Substitutions in a minibinder against bacterial inosine-5'-monophosphate dehydrogenase

Target sequence: MMVSDILAKKGSEVATIDSSKKVSNAIRLLHDKHIGALIVTDNEQNIAGIITERDILHMYAEKSSAAENMYVKDIMTPSDKLIVGDENNDLEYVMTVMSENRIRHLPIIRERGKIAGIISIGDVIKALLKNAEHERKMLSDYIEGKYPA

Starting binder, the first working design: GPDARRTVELYAGRPRSEAEADRIRRRIKAALRAVLGDLSRAQIFPKNGYLLVVVSDATEAEVERLLAEFAARGVPARVKPSSDR

The binder's second strand, Q43 to K47, runs along target residues 80–86 and also reaches target N46 and I47. Its first helix meets target D80 and K81, while its T7, V54 and S83 touch the target's 111–113 turn. All structures and outcomes here come from computation, and no affinity has been measured. Substitutions always refer to the binder.

1. F45→Y adds a hydroxyl to a ring that packs against target I47, S79, V84 and I109. The modelled interaction gets weaker. No reliable pose emerges, but a polar group probably sits badly in this largely hydrophobic patch.

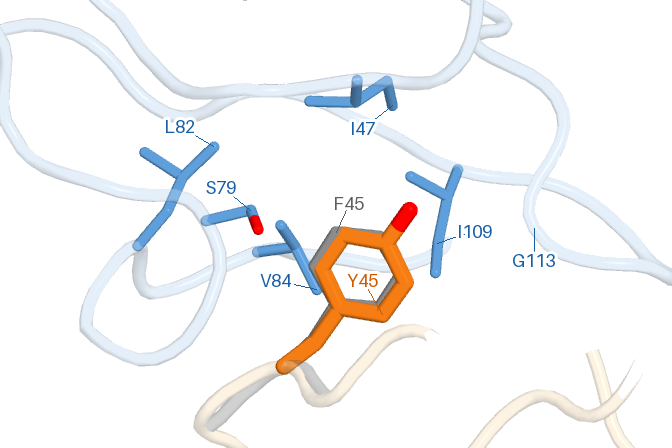
F45→Y overlaid on the earlier pose near target I47, S79, V84 and I109, with the old side chain gray, the new one orange and target residues blue. Dashes in these pictures mark polar contacts in a single prediction; the discussion ignores those that don't recur across predictions.

2. E9→L replaces a first-strand glutamate that grazes target residues 110–113. The variant is a poorer predicted binder. Its placement is uncertain, though losing an acid near target R110 and R112 may be the cost.

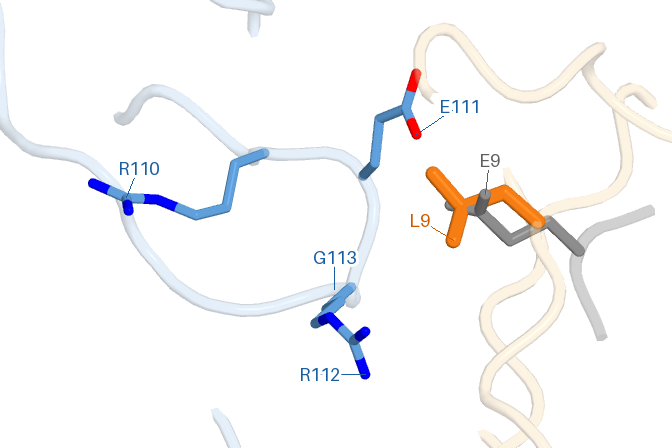
E9→L beside target R110, E111, R112 and G113.

3. T7→Q lengthens a loop residue that rests on target R112. This is expected to hurt. The complex is too uncertain to show why; compact threonine may simply fit better.

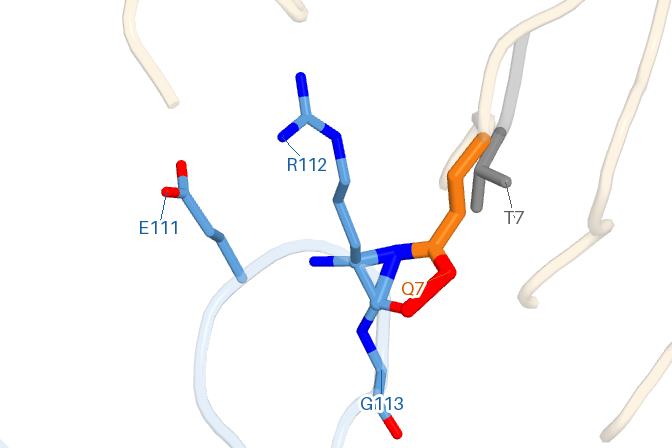
T7→Q with target E111, R112 and G113.

4. K47→R alters a lysine that packs on target V84 and D86 and forms a salt bridge with the latter. Predicted binding weakens, and no dependable pose results. Positive charge alone is evidently not enough, and the broad guanidinium group may fit poorly.

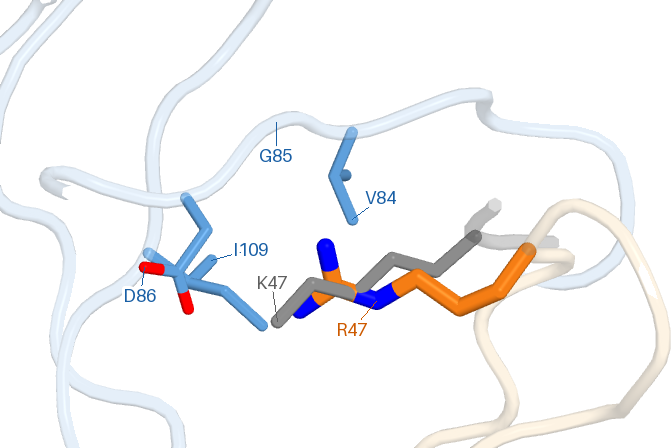
K47→R near target V84, G85, D86 and I109.

5. N48→Y + V54→Q changes a loop asparagine hydrogen-bonded to target Y93 and a third-strand valine lying against target R112 and G113. Together they make a poorer predicted binder. Both side chains grow, which could crowd the interface, but the pose is unresolved and neither can be singled out.

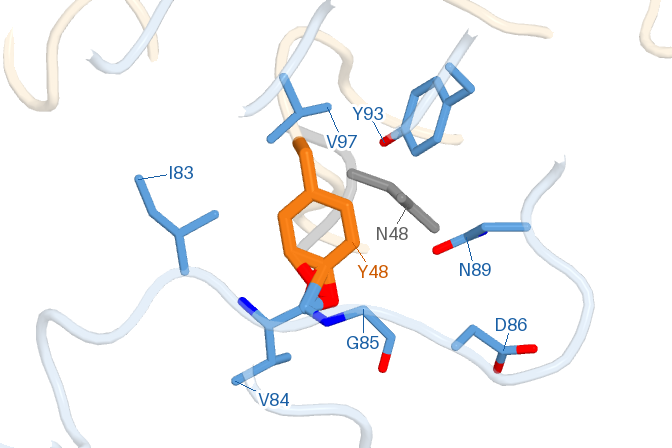
N48→Y near target D86, N89, Y93 and V97.

6. R25→L + K29→R acts on the first helix. R25 hydrogen-bonds to the backbone of target D80 and packs on D80 and the like-charged K81, while K29 forms a salt bridge with D80. The modelled interaction weakens, leaving no trustworthy pose. Leucine removes a possible repulsion but cannot make R25's hydrogen bond, although either substitution could be responsible.

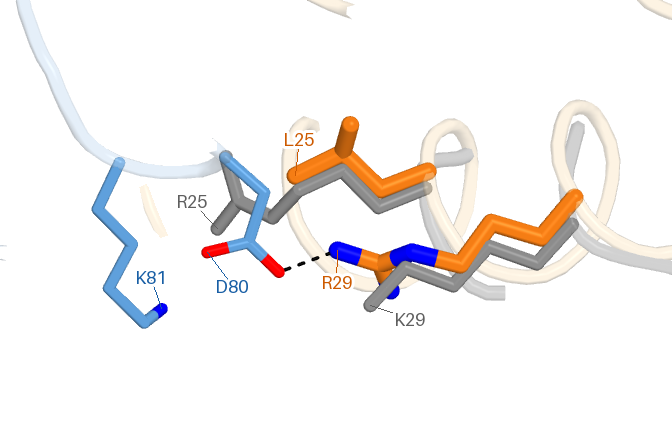
R25→L + K29→R beside target D80 and K81.

7. L52→I moves the branch point of a third-strand side chain that only brushes target I109. The change is expected to hurt. With the binder's position in doubt, so marginal a contact offers little explanation.

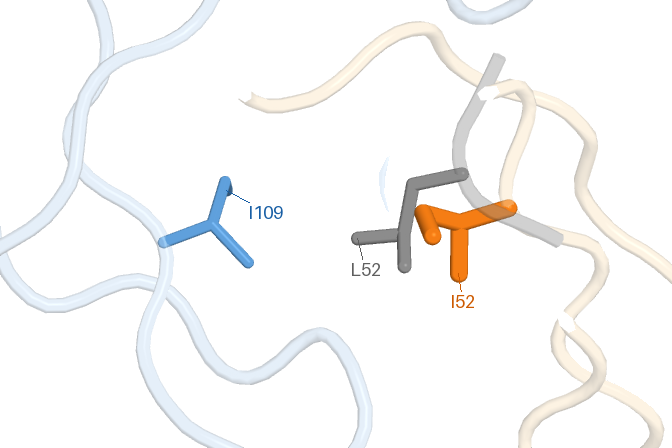
L52→I near target I109.

8. P46→R replaces a second-strand proline that packs along target residues 80–83 and shares a backbone hydrogen bond with target V84. The modelled interaction gets much stronger, and this becomes the working design. R46 pairs its backbone with target L82 as well as V84 and packs on I83, while binder R25 no longer has its charge close to target K81. Proline lacks an amide hydrogen, so the likely gain is more complete strand pairing.

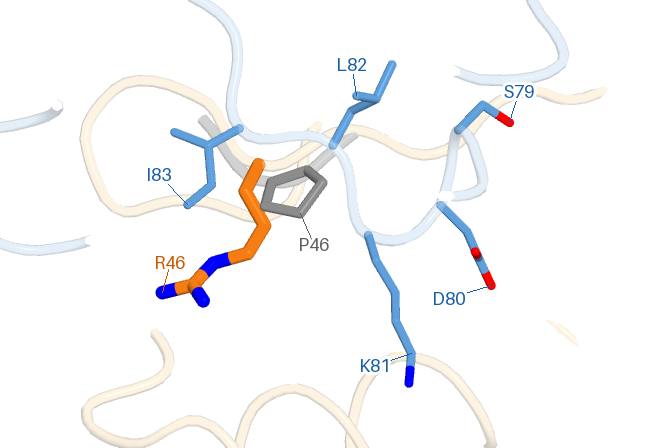
P46→R along target S79, D80, K81, L82 and I83.

9. L51→F + S82→E changes binder residues with no persistent target contact. The result is a far better predicted binder, and both substitutions are carried forward. F51 just reaches target D80, and E82 still makes no lasting contact. The interface does not explain the gain, and neither substitution can be credited alone.

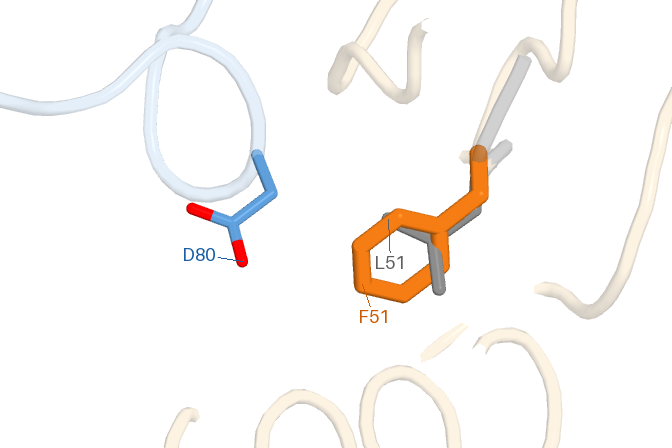
L51→F near target D80.

10. V54→D puts an acid in place of the valine packed on target R112. Predicted binding gets weaker. D54 keeps that packing and hydrogen-bonds to the backbone of target G113, but binder E9 stops packing on R112. A nonpolar residue may suit this spot better, which would also fit the earlier variant containing V54→Q.

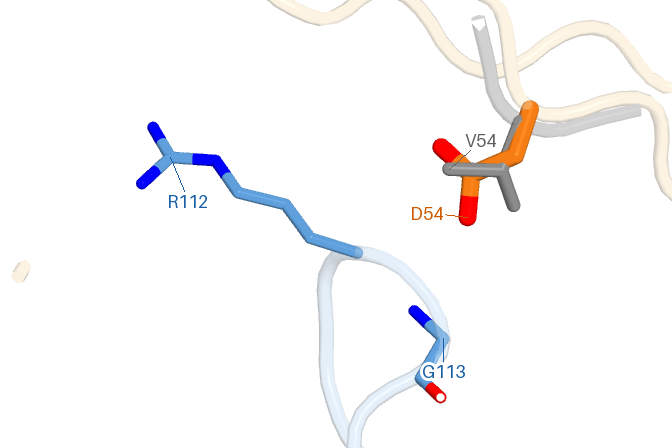
V54→D beside target R112 and G113.

11. E9→I removes a glutamate that now packs on target R112 and hydrogen-bonds to its backbone. The variant is a much poorer predicted binder. I9 only skims R112. Binder K47 and V54 lose their packing on target D86 and R112 respectively, while binder N48 gains contact with target V97. As with leucine here, losing the carboxylate probably loosens the hold on this turn.

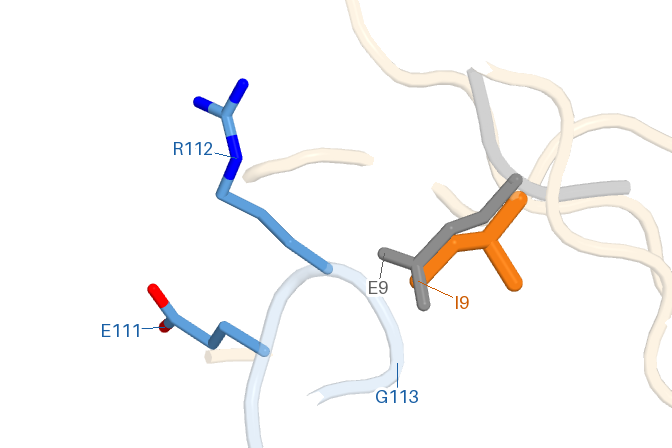
E9→I with target E111, R112 and G113.

12. R46→F + G49→L replaces the arginine paired with target L82 and V84 and packed on I83, along with a loop glycine that grazes target Y93. The modelled interaction gets far weaker. F46 and L49 keep those contacts, but binder F45 shifts from target S79 toward G113, and binder N48 gains a hydrogen bond to target N101. Backbone pairing is apparently not sufficient: the arginine side chain, the glycine's flexibility or both may matter.

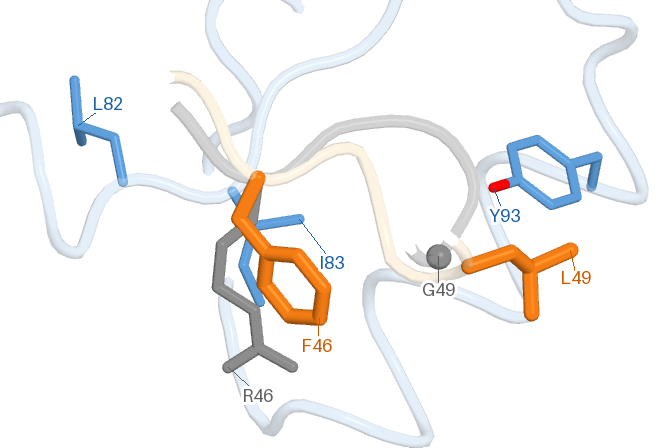
R46→F + G49→L near target L82, I83 and Y93.

13. K47→L replaces the lysine that lies on target V84 and forms a salt bridge with target D86. This is expected to help, and it joins the working design. L47 gives up the salt bridge but packs across target V84, G85 and D86. Taken with the arginine result, this suggests that snug nonpolar packing matters more here than charge.

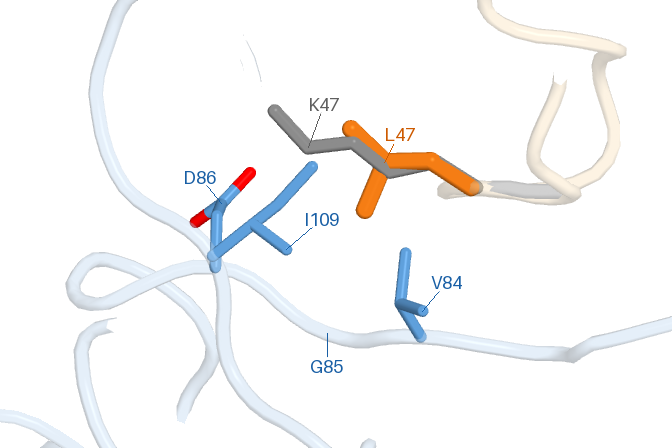
K47→L near target V84, G85, D86 and I109.

14. L52→V shortens the leucine at the edge of target I109. The variant is a poorer predicted binder. V52 has no lasting target contact, and binder F45 loses its packing on target S79. Since isoleucine also falls short, leucine's shape may help position the F45 ring.

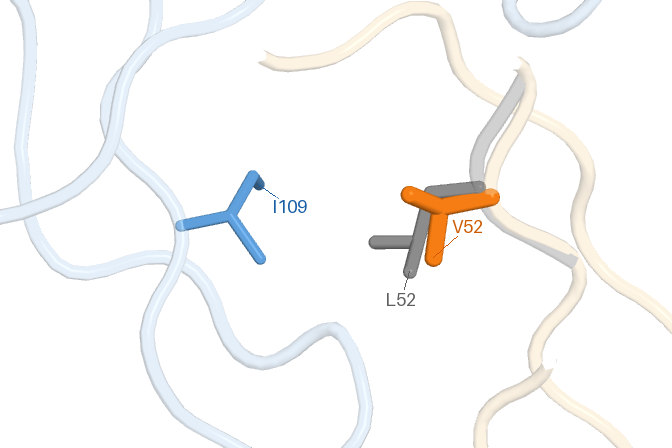
L52→V near target I109.

15. R26→A + V79→I changes a first-helix and a fourth-strand residue, neither in regular contact with the target. Predicted binding is essentially unchanged, and the working design stands. The new side chains also stay clear of the target, which probably explains the tolerance.

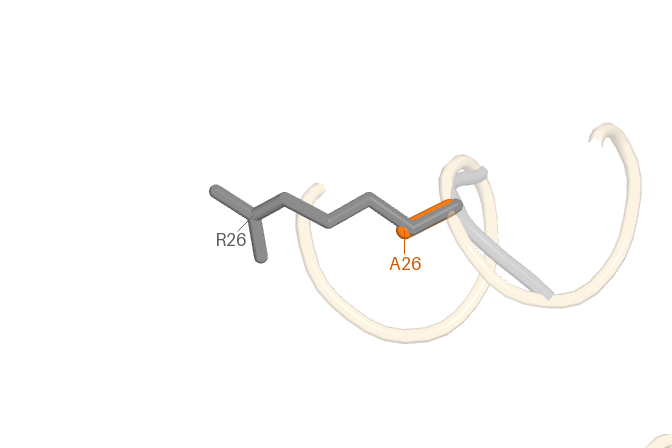
R26→A, with no target residue close enough to draw.

16. S83→D replaces a loop serine hydrogen-bonded to target E111. The modelled interaction stays about level, so serine is retained. D83 only brushes target N88 and E111, suggesting that the hydrogen bond contributes little.

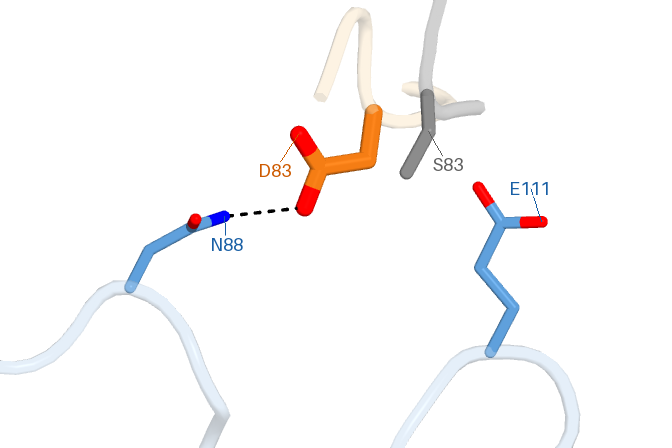
S83→D near target N88 and E111.

17. N48→V replaces the loop asparagine, now hydrogen-bonded to target D86 and N89. This is expected to hurt badly. V48 packs on target V97 instead, binder L47 loses target G85 and D86, and binder F45 shifts from target S79 toward G113. The asparagine's small amide probably anchors this end of the strand, a role neither valine nor the earlier tyrosine is likely to reproduce.

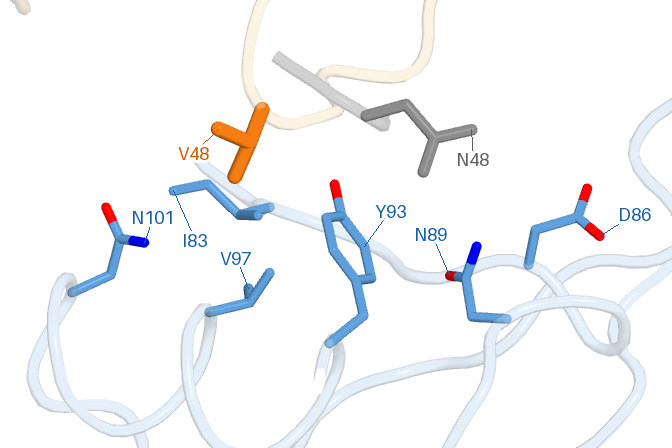
N48→V near target D86, N89, Y93 and V97.

18. D38→S removes a charge from a loop residue with no sustained target contact. It makes no clear difference to predicted binding and is not kept. S38 likewise stays away from the interface.

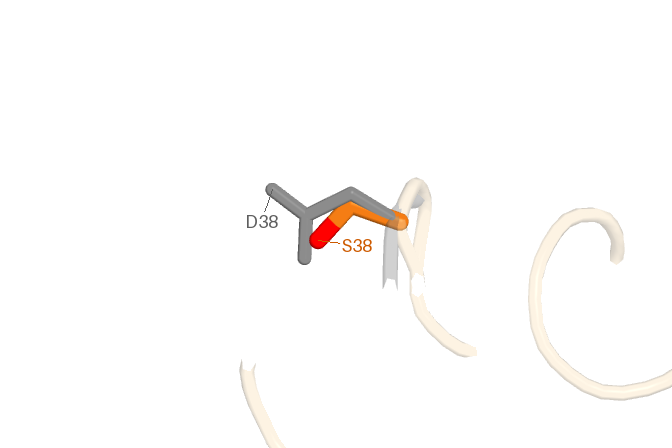
D38→S, with no target residue near enough to show.

The best design is that of variant 13, carrying P46→R + K47→L + L51→F + S82→E. It is a far better predicted binder than the start, and its interface is modelled with confidence.

Final sequence: GPDARRTVELYAGRPRSEAEADRIRRRIKAALRAVLGDLSRAQIFRLNGYFLVVVSDATEAEVERLLAEFAARGVPARVKPESDR

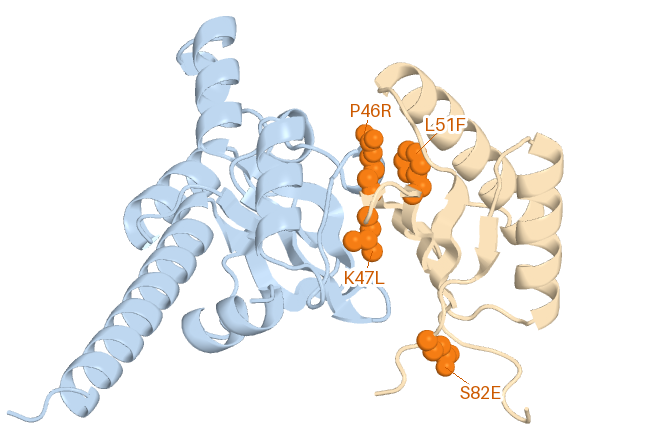
The final complex, with the target pale blue, the binder pale orange and side chains that differ from the start as orange spheres.

The predictions favor a binder strand that pairs its backbone with target D80, L82 and V84. Along it, they favor phenylalanine at 45 against target I47, S79 and V84, a backbone donor at 46 (arginine is the best tried), and leucine at 47 over target V84–D86. The following loop does best with asparagine at 48, hydrogen-bonding to target D86 and N89.

On the flanks, the preferred design keeps basic R25 and K29 at target D80, and sets compact T7, acidic E9 and nonpolar V54 against target R112. It retains L52 and includes F51 and E82, whose benefit is seen only as a pair. Binder positions 26, 38, 79 and 83 tolerate the changes tried.

The predictions argue against proline at 46, tyrosine at 45, arginine at 47, hydrophobic replacements at 9 or 48, β-branched residues at 52, an acid at 54, and phenylalanine at 46 combined with leucine at 49.